The binder covered a short strand and a helix near the C-terminal end of the target chain, together with the loops beside them. This surface combined phenylalanine, leucine and valine side chains with a few charged residues and exposed backbone groups. It belonged to a glycosyltransferase family 2 protein from Enterobacteriaceae, and the sequence used may represent only one domain.

Target sequence: MSETSLVSVYITTRNRPDMLDRALASLTKQTFRNFEVLICNDNSEAKYLSYYTNVIEKYNNSFNGLVYIVNENTMGACYSRNILIHQAKGEFVTGLDDDDYFFRKDLNFLFHLVS

Starting design, a 94-residue minibinder: SRLVKMFLNRMLDILGDAYAEIKKTGDERLIEKADDLFHRIFVAFRKYVKGKISYDELRRRVREAFKKYDEPEFRPFRKPIEEFIEEVHRRMNQ

Modelled complex:
């Protein structure tokens, strides 16, 4: 694998650690592996803190890279996405916003296109 | 380069949006064809922006891909793709 992953997959999240877990589980099942994951937690309520910690730890070694950023104030999905895109090192960028159930693009199609 | 990265991701968005429209049809035959069509286009485009093939060769490959998959459902995507390719060519030759 190259030092820099080919694809950066961003995920914004707020108050939905179960949905983050589902998204990360889906990514672990991809046969294409040349991607990094970037996550922005948009100031989720304190009651979710241990859930998010557990989810991040569960997947800590599952990807080429895992970046986890927590906003100190609620800024919204657009702001959170822009933070992650700015840090993305991949040649290609795709992702999932907090209020979406599906990745922005069909992941299998995207991975086929760039491989 | 940063410009090439921008062009690649914009084309990825264009083809991804087109693919999503075809997926809505639920027609597995069209979906399979669209996957190959857009893959051929993207591969050619990536080679072009990286300097591996000429603009004329890129245009030839795009034309041939649409000829291979001459489906009415794909025709609306041709003009936007060709217009973007022309825009990229213009900007790369400044």
């Amino acid at each position: 694998m190259s030092e820099t992953s080919l694809v950066s997959v961003y995920i914004t999240t707020r108050n939905r650690p179960d949905m983050l877990d589902r998204a990360l589980a889906s990514l672990t099942k991809q046969t294409f592996r040349n991607f990094e994951v970037l996550i922005c937690n948009d100031n989720s309520e304190a009651k979710y803190l241990s859930y998010y910690t557990n989810v991040i730890e569960k997947y800590n070694n599952s990807f080429n890279g895992l970046v986890y950023i927590v906003n100190e104030n609620t800024m919204g999905a657009c702001y959170s996405r822009n933070i992650l895109i700015h840090q993305a090192k991949g040649e290609f960028v795709t992702g999932l916003d907090d209020d979406d159930y599906f990745f922005r693009k069909d992941l299998n199609f995207l991975f086929h296109l760039v491989s | 380069s940063r410009l090439v990265k921008m062009f690649l991701n914009r084309m990825l968005d264009i083809l991804g949006d087109a693919y999503a429209e075809i997926k809505k049809t639920g027609d597995e035959r069209l979906i399979e064809k669209a996957d190959d069509l857009f893959h051929r286009i993207f591969v050619a485009f990536r080679k072009y922006v990286k300097g591996k093939i000429s603009y004329d060769e890129l245009r030839r490959r795009v034309r041939e891909a649409f000829k291979k998959y001459d489906e009415p459902e794909f025709r609306p995507f041709r003009k936007p793709i060709e217009e973007f390719i022309e825009e990229v060519h213009r900007r790369m030759n400044q």

All structures and binding outcomes described here were computed, and none was measured.

At the start, the binder's first helix carried Lys5 and Asn9, which hydrogen-bonded to target backbone from Gly90 to Val93. Its Leu8, Leu12, Leu15 and Tyr19, with Phe38 and Phe42 on the second helix, covered the target's Phe92, Phe109, Leu110, Leu113 and Val114. Salt bridges reached the target's Glu91, Lys105 and Asp106. Each mutant was built on the best design so far, called the template, and compared with it. Every substitution was in the binder.

The first mutant combined G16M, D35K, K50H and M92K, and predicted affinity rose. Gly16 had only grazed the target, whereas methionine reached its Asp106, Phe109 and Leu110, plausibly filling a nonpolar gap. Lys35 lay against the target's Phe109 and bonded to His112 through backbone. His50 gave up the lysine's salt bridge to target Glu91, and binder position 92 made no lasting contact. The binder's Asp17 also lost its salt bridge to target Lys105. No substitution could be credited alone, and all four entered the template.

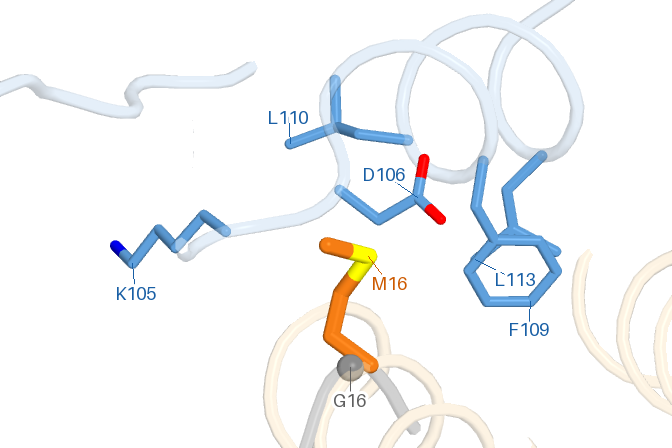
G16M is shown near Asp106, Phe109 and Leu110, with the old side chain gray, the new one orange and target residues blue. Here and below, any dashes link polar atoms that lie close in one sampled model; a bond that most other predictions lack is treated as absent in the text.

K5V with R46L was predicted to be severely damaging, and no reliable binding pose emerged. The binder's Lys5 had bonded to the backbone of target Gly90, while Arg46 had paired with target Glu91, touched Phe92 and bonded to the Val114 backbone. Valine and leucine side chains can form none of those polar links, which probably explained the loss.

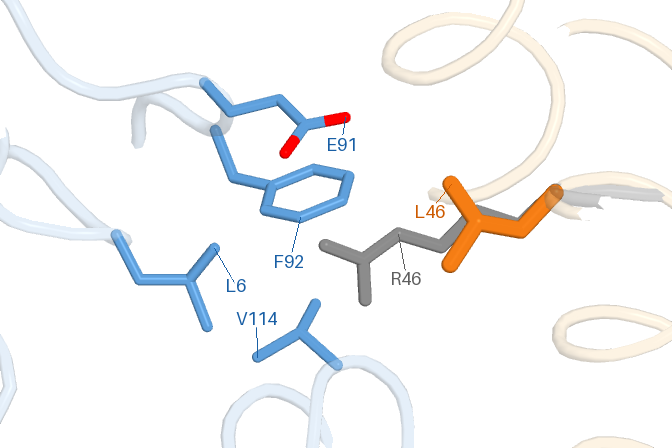
R46L, overlaid on the template's pose, is shown with target Glu91, Phe92 and Val114.

With N9E and L12T, predicted affinity fell sharply, and the binder could not be placed with confidence. The amide of Asn9 had bonded to the backbone of target Glu91 and Val93. A charged glutamate can accept hydrogen bonds but not donate them, and threonine offered less nonpolar surface than Leu12 had presented to the target's Phe92, Leu110 and Leu113.

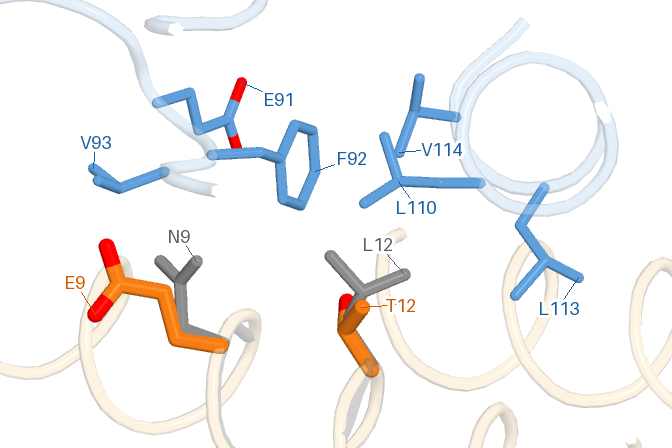
L12T and N9E, overlaid on the template's pose, are shown with target Phe92, Val93 and Leu110.

A mutant carrying Y19F, K35Q, F38Y and F42Y underperformed badly in silico and had no dependable pose. The first three positions had all touched the target's Phe109, and Phe42 had rested on its Phe92, Leu113 and Val114. The two new tyrosines may have pushed hydroxyl groups into nonpolar surroundings without hydrogen-bonding partners.

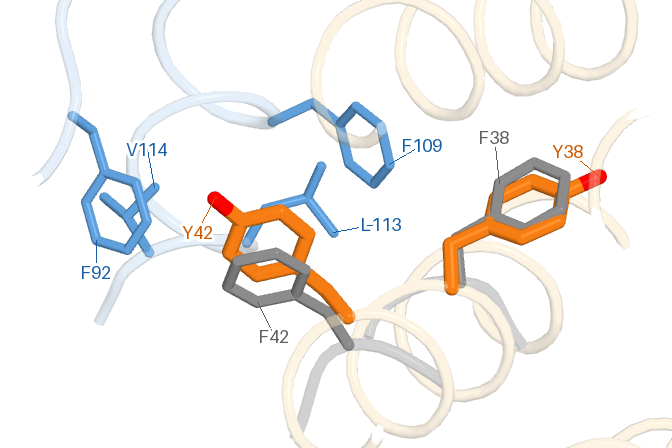
F42Y and F38Y are shown with target Phe92, Phe109 and Leu113.

Predicted affinity decreased for M16Y with K23L. Tyr16 touched the same target residues as methionine had, but Leu23 could not keep the lysine's salt bridge to target Asp106, and the binder's Lys35 slipped off target Phe109. The missing charge pair was the most visible cost, although the bulkier ring could also have contributed.

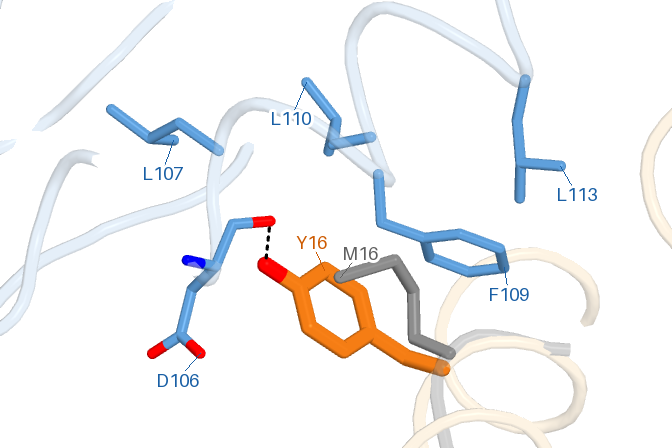
M16Y is shown with target Asp106, Phe109 and Leu110.

The pair L15K and K23A was predicted to be highly damaging, leaving the binding mode unresolved. Leu15 had contacted the target's Leu113, so lysine probably brought a charge into an oily patch. Alanine at position 23 again removed the partner of target Asp106.

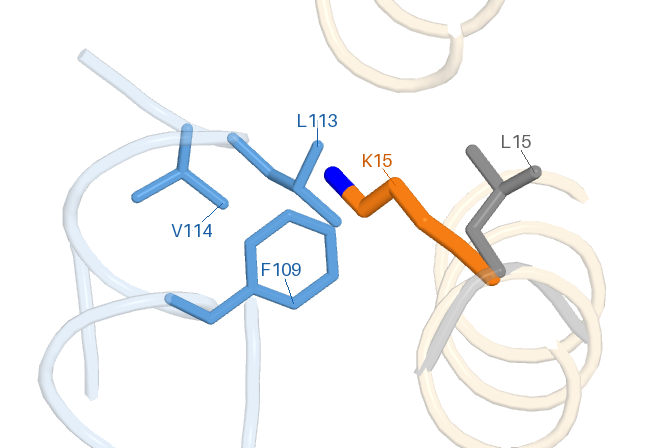
L15K, overlaid on the template's pose, is shown with target Phe109, Leu113 and Val114.

When L15Y was joined with F38W, predicted affinity dropped steeply and no credible complex formed. Leu15 and Phe38 had met Leu113 and Phe109, one turn apart on the target helix. Enlarging both binder side chains may have overfilled the space against that helix.

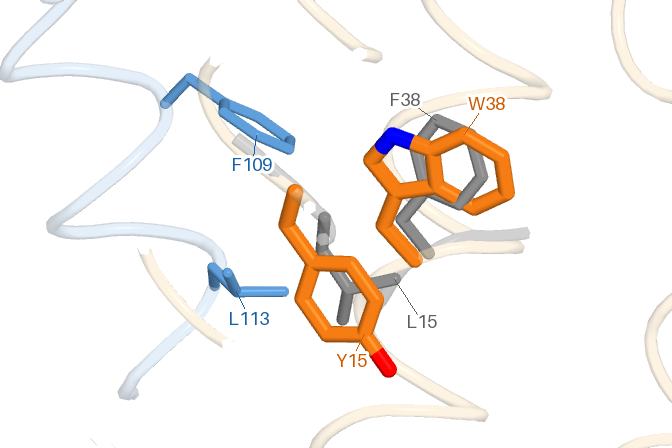
L15Y and F38W are shown with target Phe109 and Leu113.

K5A plus F42Y underperformed the template by a wide margin in silico, also without a trustworthy pose. Alanine could not reach the backbone of target Gly90 as Lys5 had, and tyrosine again added a hydroxyl where Phe42 had met target Phe92, Leu113 and Val114. Either change could have been responsible.

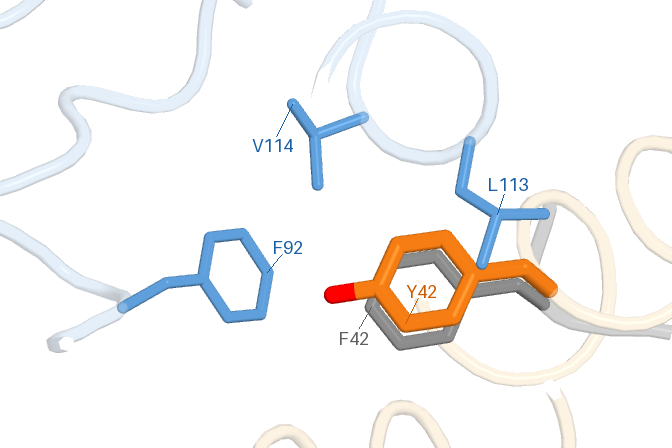
F42Y is shown with target Phe92, Leu113 and Val114.

For L15A with F42M, predicted affinity increased greatly. Ala15 still touched the target's Leu113, and Met42 kept Phe92 and Leu113 while letting go of Val114. Elsewhere, the binder's Lys5 gained a hydrogen bond to the backbone of target Ala88, and its His39 gained one to that of Ser115. Smaller or more flexible nonpolar side chains may have let the two helices settle more snugly on the target. The effects were not separated, and both substitutions were carried into the new template.

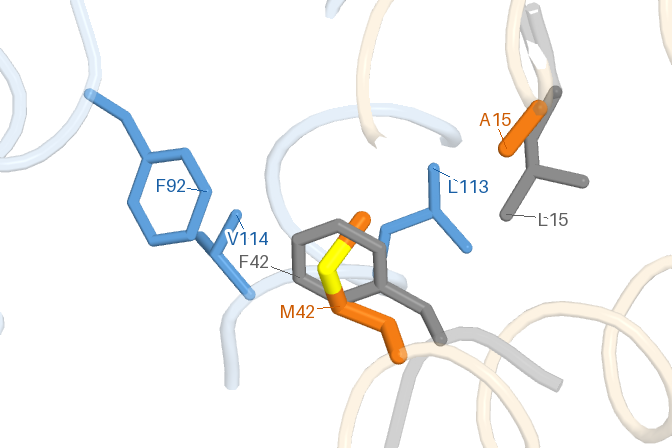
F42M and L15A are shown with target Phe92, Leu113 and Val114.

Together, A15W, Y19F, R46L and H50S were predicted to be very damaging, and the pose became uncertain. Tryptophan put great bulk where alanine had sufficed against target Leu113, and Phe19 lacked the tyrosine's hydroxyl beside Phe109. The other two substitutions replaced Arg46 and His50, which in this template made a salt bridge and a hydrogen bond to target Glu91. Crowding and lost polar links were both plausible causes.

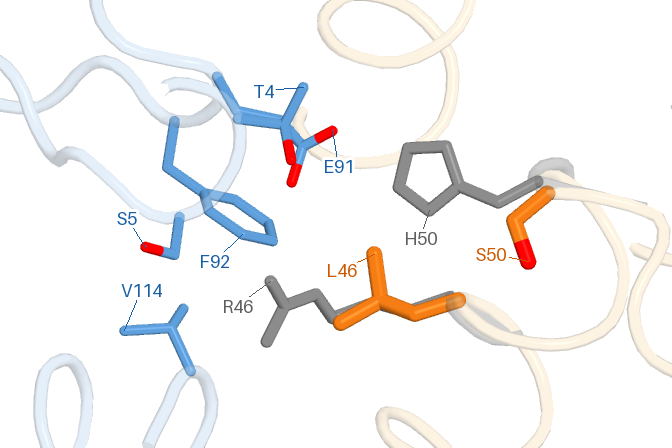
R46L and H50S, overlaid on the template's pose, are shown with target Glu91, Phe92 and Val114.

L8F and L12E sent predicted affinity far down. Phe8 kept the leucine's contacts with target Glu91 and Phe92, but Glu12 left Phe92 and Leu110 and touched Leu113 instead. The binder's Lys5 and Asn9 lost their bonds to the backbone of target Gly90 and Glu91, respectively. A carboxylate among hydrophobic side chains had probably disturbed the seating of the first helix.

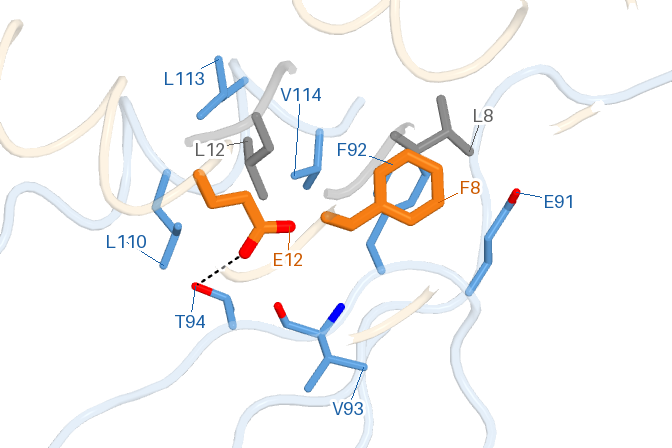
L12E and L8F are shown with target Glu91, Phe92, Leu110 and Leu113.

The mutant with L8M, N9Q, M16L and K35R strongly underperformed in silico. Leu16 preserved contact with target Phe109 and Leu110, and Arg35 even added a hydrogen bond to Asn108. Along the target strand, however, Met8 lost Glu91, and Gln9 kept only the bond to Val93. The binder's Lys5 also released target Ala88. This suggested that the strand needed a precise fit, which the longer glutamine may have missed.

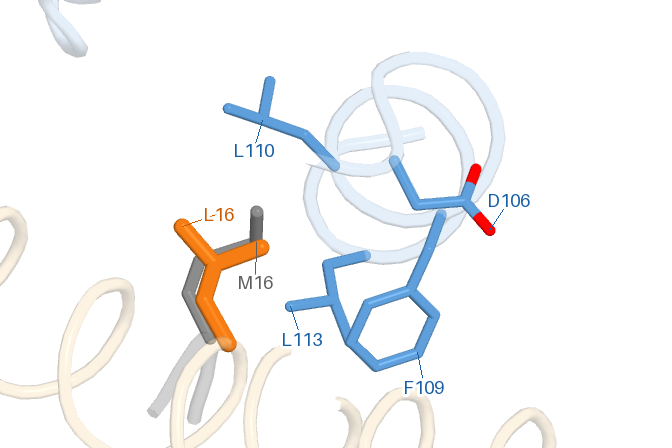
M16L is shown with target Phe109, Leu110 and Leu113.

V4R with Y48F was predicted to be tolerated, with essentially no change. Neither position held a stable contact with the target before or after, consistent with the neutral result. The template was retained.

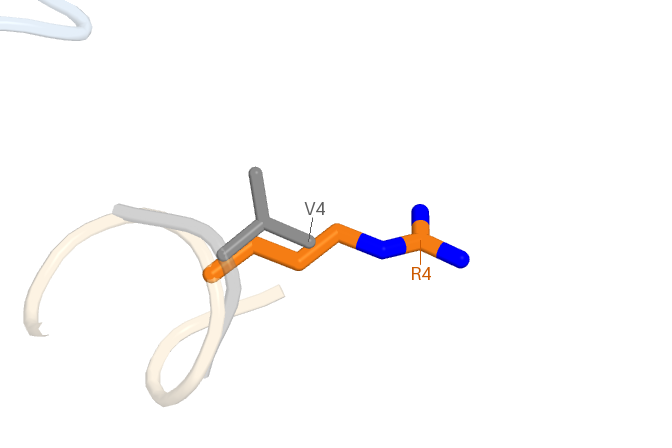
V4R is shown with no target residue close enough to be drawn.

Combining L8V, L12Y, R46N and H50R made predicted affinity fall a long way, and no convincing pose was found. Leu8, Leu12 and Arg46 had all contacted the target's Phe92, so shortening two and enlarging the third probably spoiled the fit around that ring. Asparagine also removed a salt bridge to target Glu91, and arginine in place of His50 did not rescue the mutant.

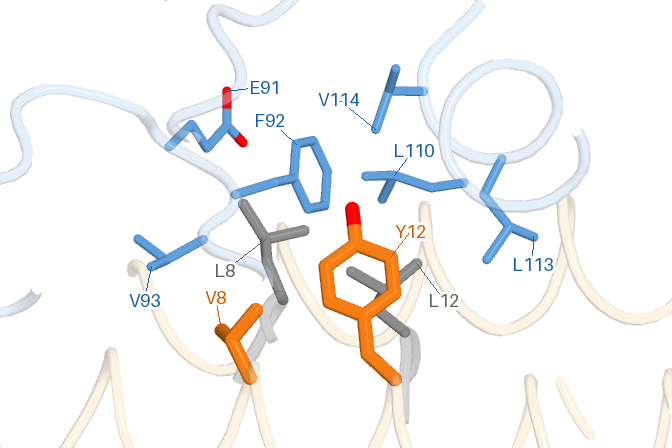
L12Y and L8V are shown with target Glu91, Phe92 and Leu110.

K5R, N9L, M16E and K35R were jointly predicted to be severely damaging, with the binder's placement left in doubt. Leucine could not reproduce the bonds from Asn9 to the target backbone. Glu16 introduced a negative charge where methionine had covered target Phe109 and Leu110, close to the acidic Asp106. Those changes seemed likelier causes than the two arginines, which preserved charge.

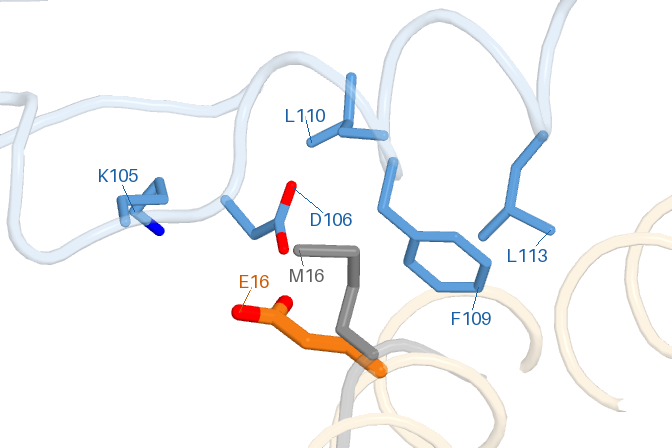
M16E, overlaid on the template's pose, is shown with target Asp106, Phe109 and Leu110.

A mutant bearing L8F, M16V, D36Q and H39K showed a large decrease in predicted affinity. Lys39 added hydrogen bonds to the target's His112 and Ser115, Phe8 kept its neighbors, and Gln36 lost only a marginal contact with His112. The short Val16, however, no longer reached target Leu110. The binder's Met42 also left target Phe92, and Asn9 lost its bond to Glu91. Poorer packing apparently outweighed the added polar contacts.

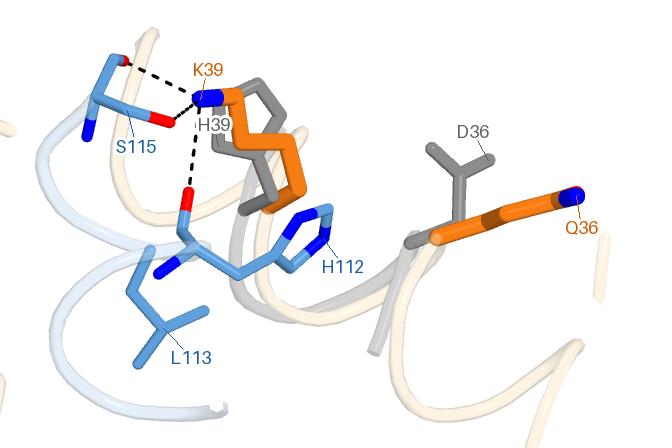
H39K and D36Q are shown with target His112, Leu113 and Ser115.

M16R together with H39Q underperformed in silico. Arg16 bonded to target Thr94 and formed a salt bridge with Asp106, but it gave up Leu110, and the binder's Lys23 lost its own bridge to Asp106. Gln39 kept the histidine's contacts and added a bond to the backbone of target His112. The binder's Lys5 and Arg46 lost their bonds to target Ala88 and Val114. Arginine seemed to have displaced an existing charge pair at the expense of nonpolar contact.

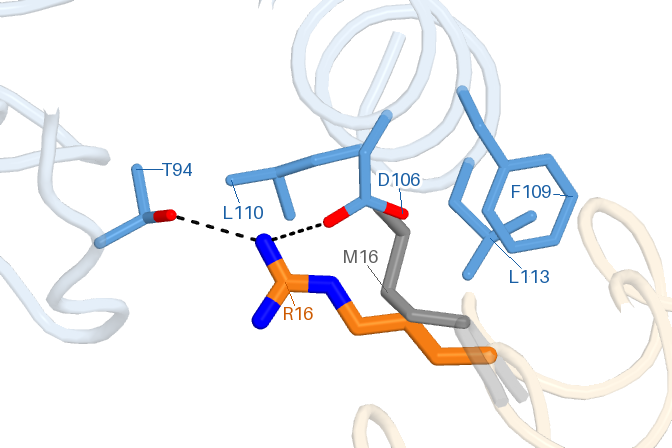
M16R is shown with target Thr94, Asp106, Phe109 and Leu110.

With L12F, K35I, F38M and M42I, predicted affinity fell heavily and the model gave no reliable pose. Leu12 and Met42 had shared the target's Phe92, while Lys35 and Phe38 had shared Phe109. All four replacements were nonpolar, which suggested that shape mattered as well as hydrophobicity. The substitutions stayed out of the template.

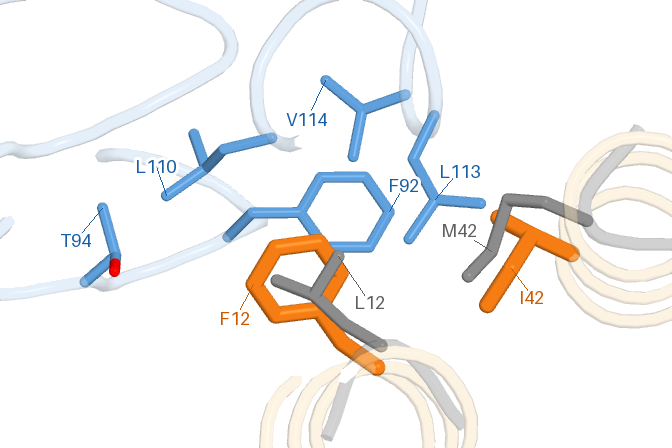
L12F and M42I are shown with target Phe92, Leu110 and Leu113.

K23R with H39K left predicted affinity about level, and the template stayed in place. Arg23 maintained the salt bridge to target Asp106, and Lys39 again added bonds to target His112 and Ser115 without evident benefit. This made H39K an unlikely sole cause of the earlier loss alongside L8F, M16V and D36Q.

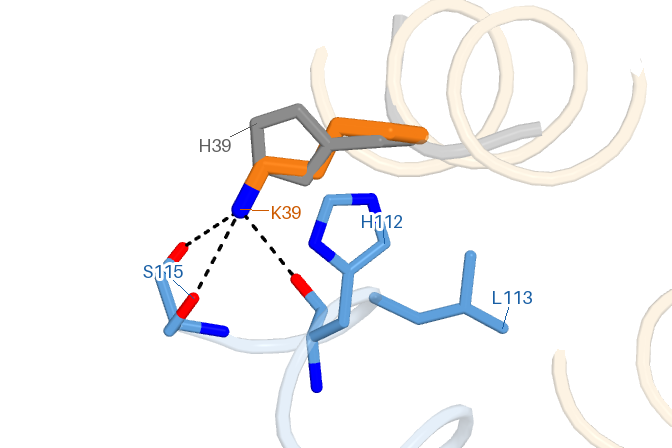
H39K is shown with target His112, Leu113 and Ser115.

The best design overall carried L15A, G16M, D35K, F42M, K50H and M92K. It greatly outperformed the starting design in silico, and its interface was predicted with confidence.

Final design: SRLVKMFLNRMLDIAMDAYAEIKKTGDERLIEKAKDLFHRIMVAFRKYVHGKISYDELRRRVREAFKKYDEPEFRPFRKPIEEFIEEVHRRKNQ

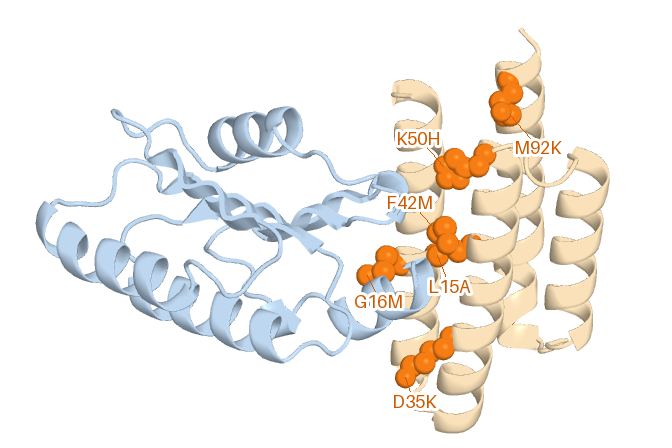
The whole final complex is shown with the target pale blue, the binder pale orange and side chains that differ from the start as orange spheres.

The predictions favored a closely fitted nonpolar center over the target's Phe92, Phe109, Leu110 and Leu113. On the binder, this meant leucines at 8 and 12, a small alanine at 15, flexible methionines at 16 and 42, and the aromatic Tyr19 and Phe38, with Lys35 alongside. Around that center they favored polar anchors: Lys5 and Asn9 for the target backbone from Ala88 to Val93, Arg46 and His50 for target Glu91, lysine or arginine at 23 for Asp106, and histidine or lysine at 39 near His112 and Ser115.

The predictions disfavored mutants with charges at binder positions 12, 15 or 16, larger rings at 12, 15, 38 or 42, or no polar side chain at 5, 9, 23 or 46. Because every mutant combined substitutions, these preferences remained inferences about individual positions. Extra hydrogen bonds alone did not raise predicted affinity, and the models favored keeping the nonpolar fit and the backbone anchors intact together.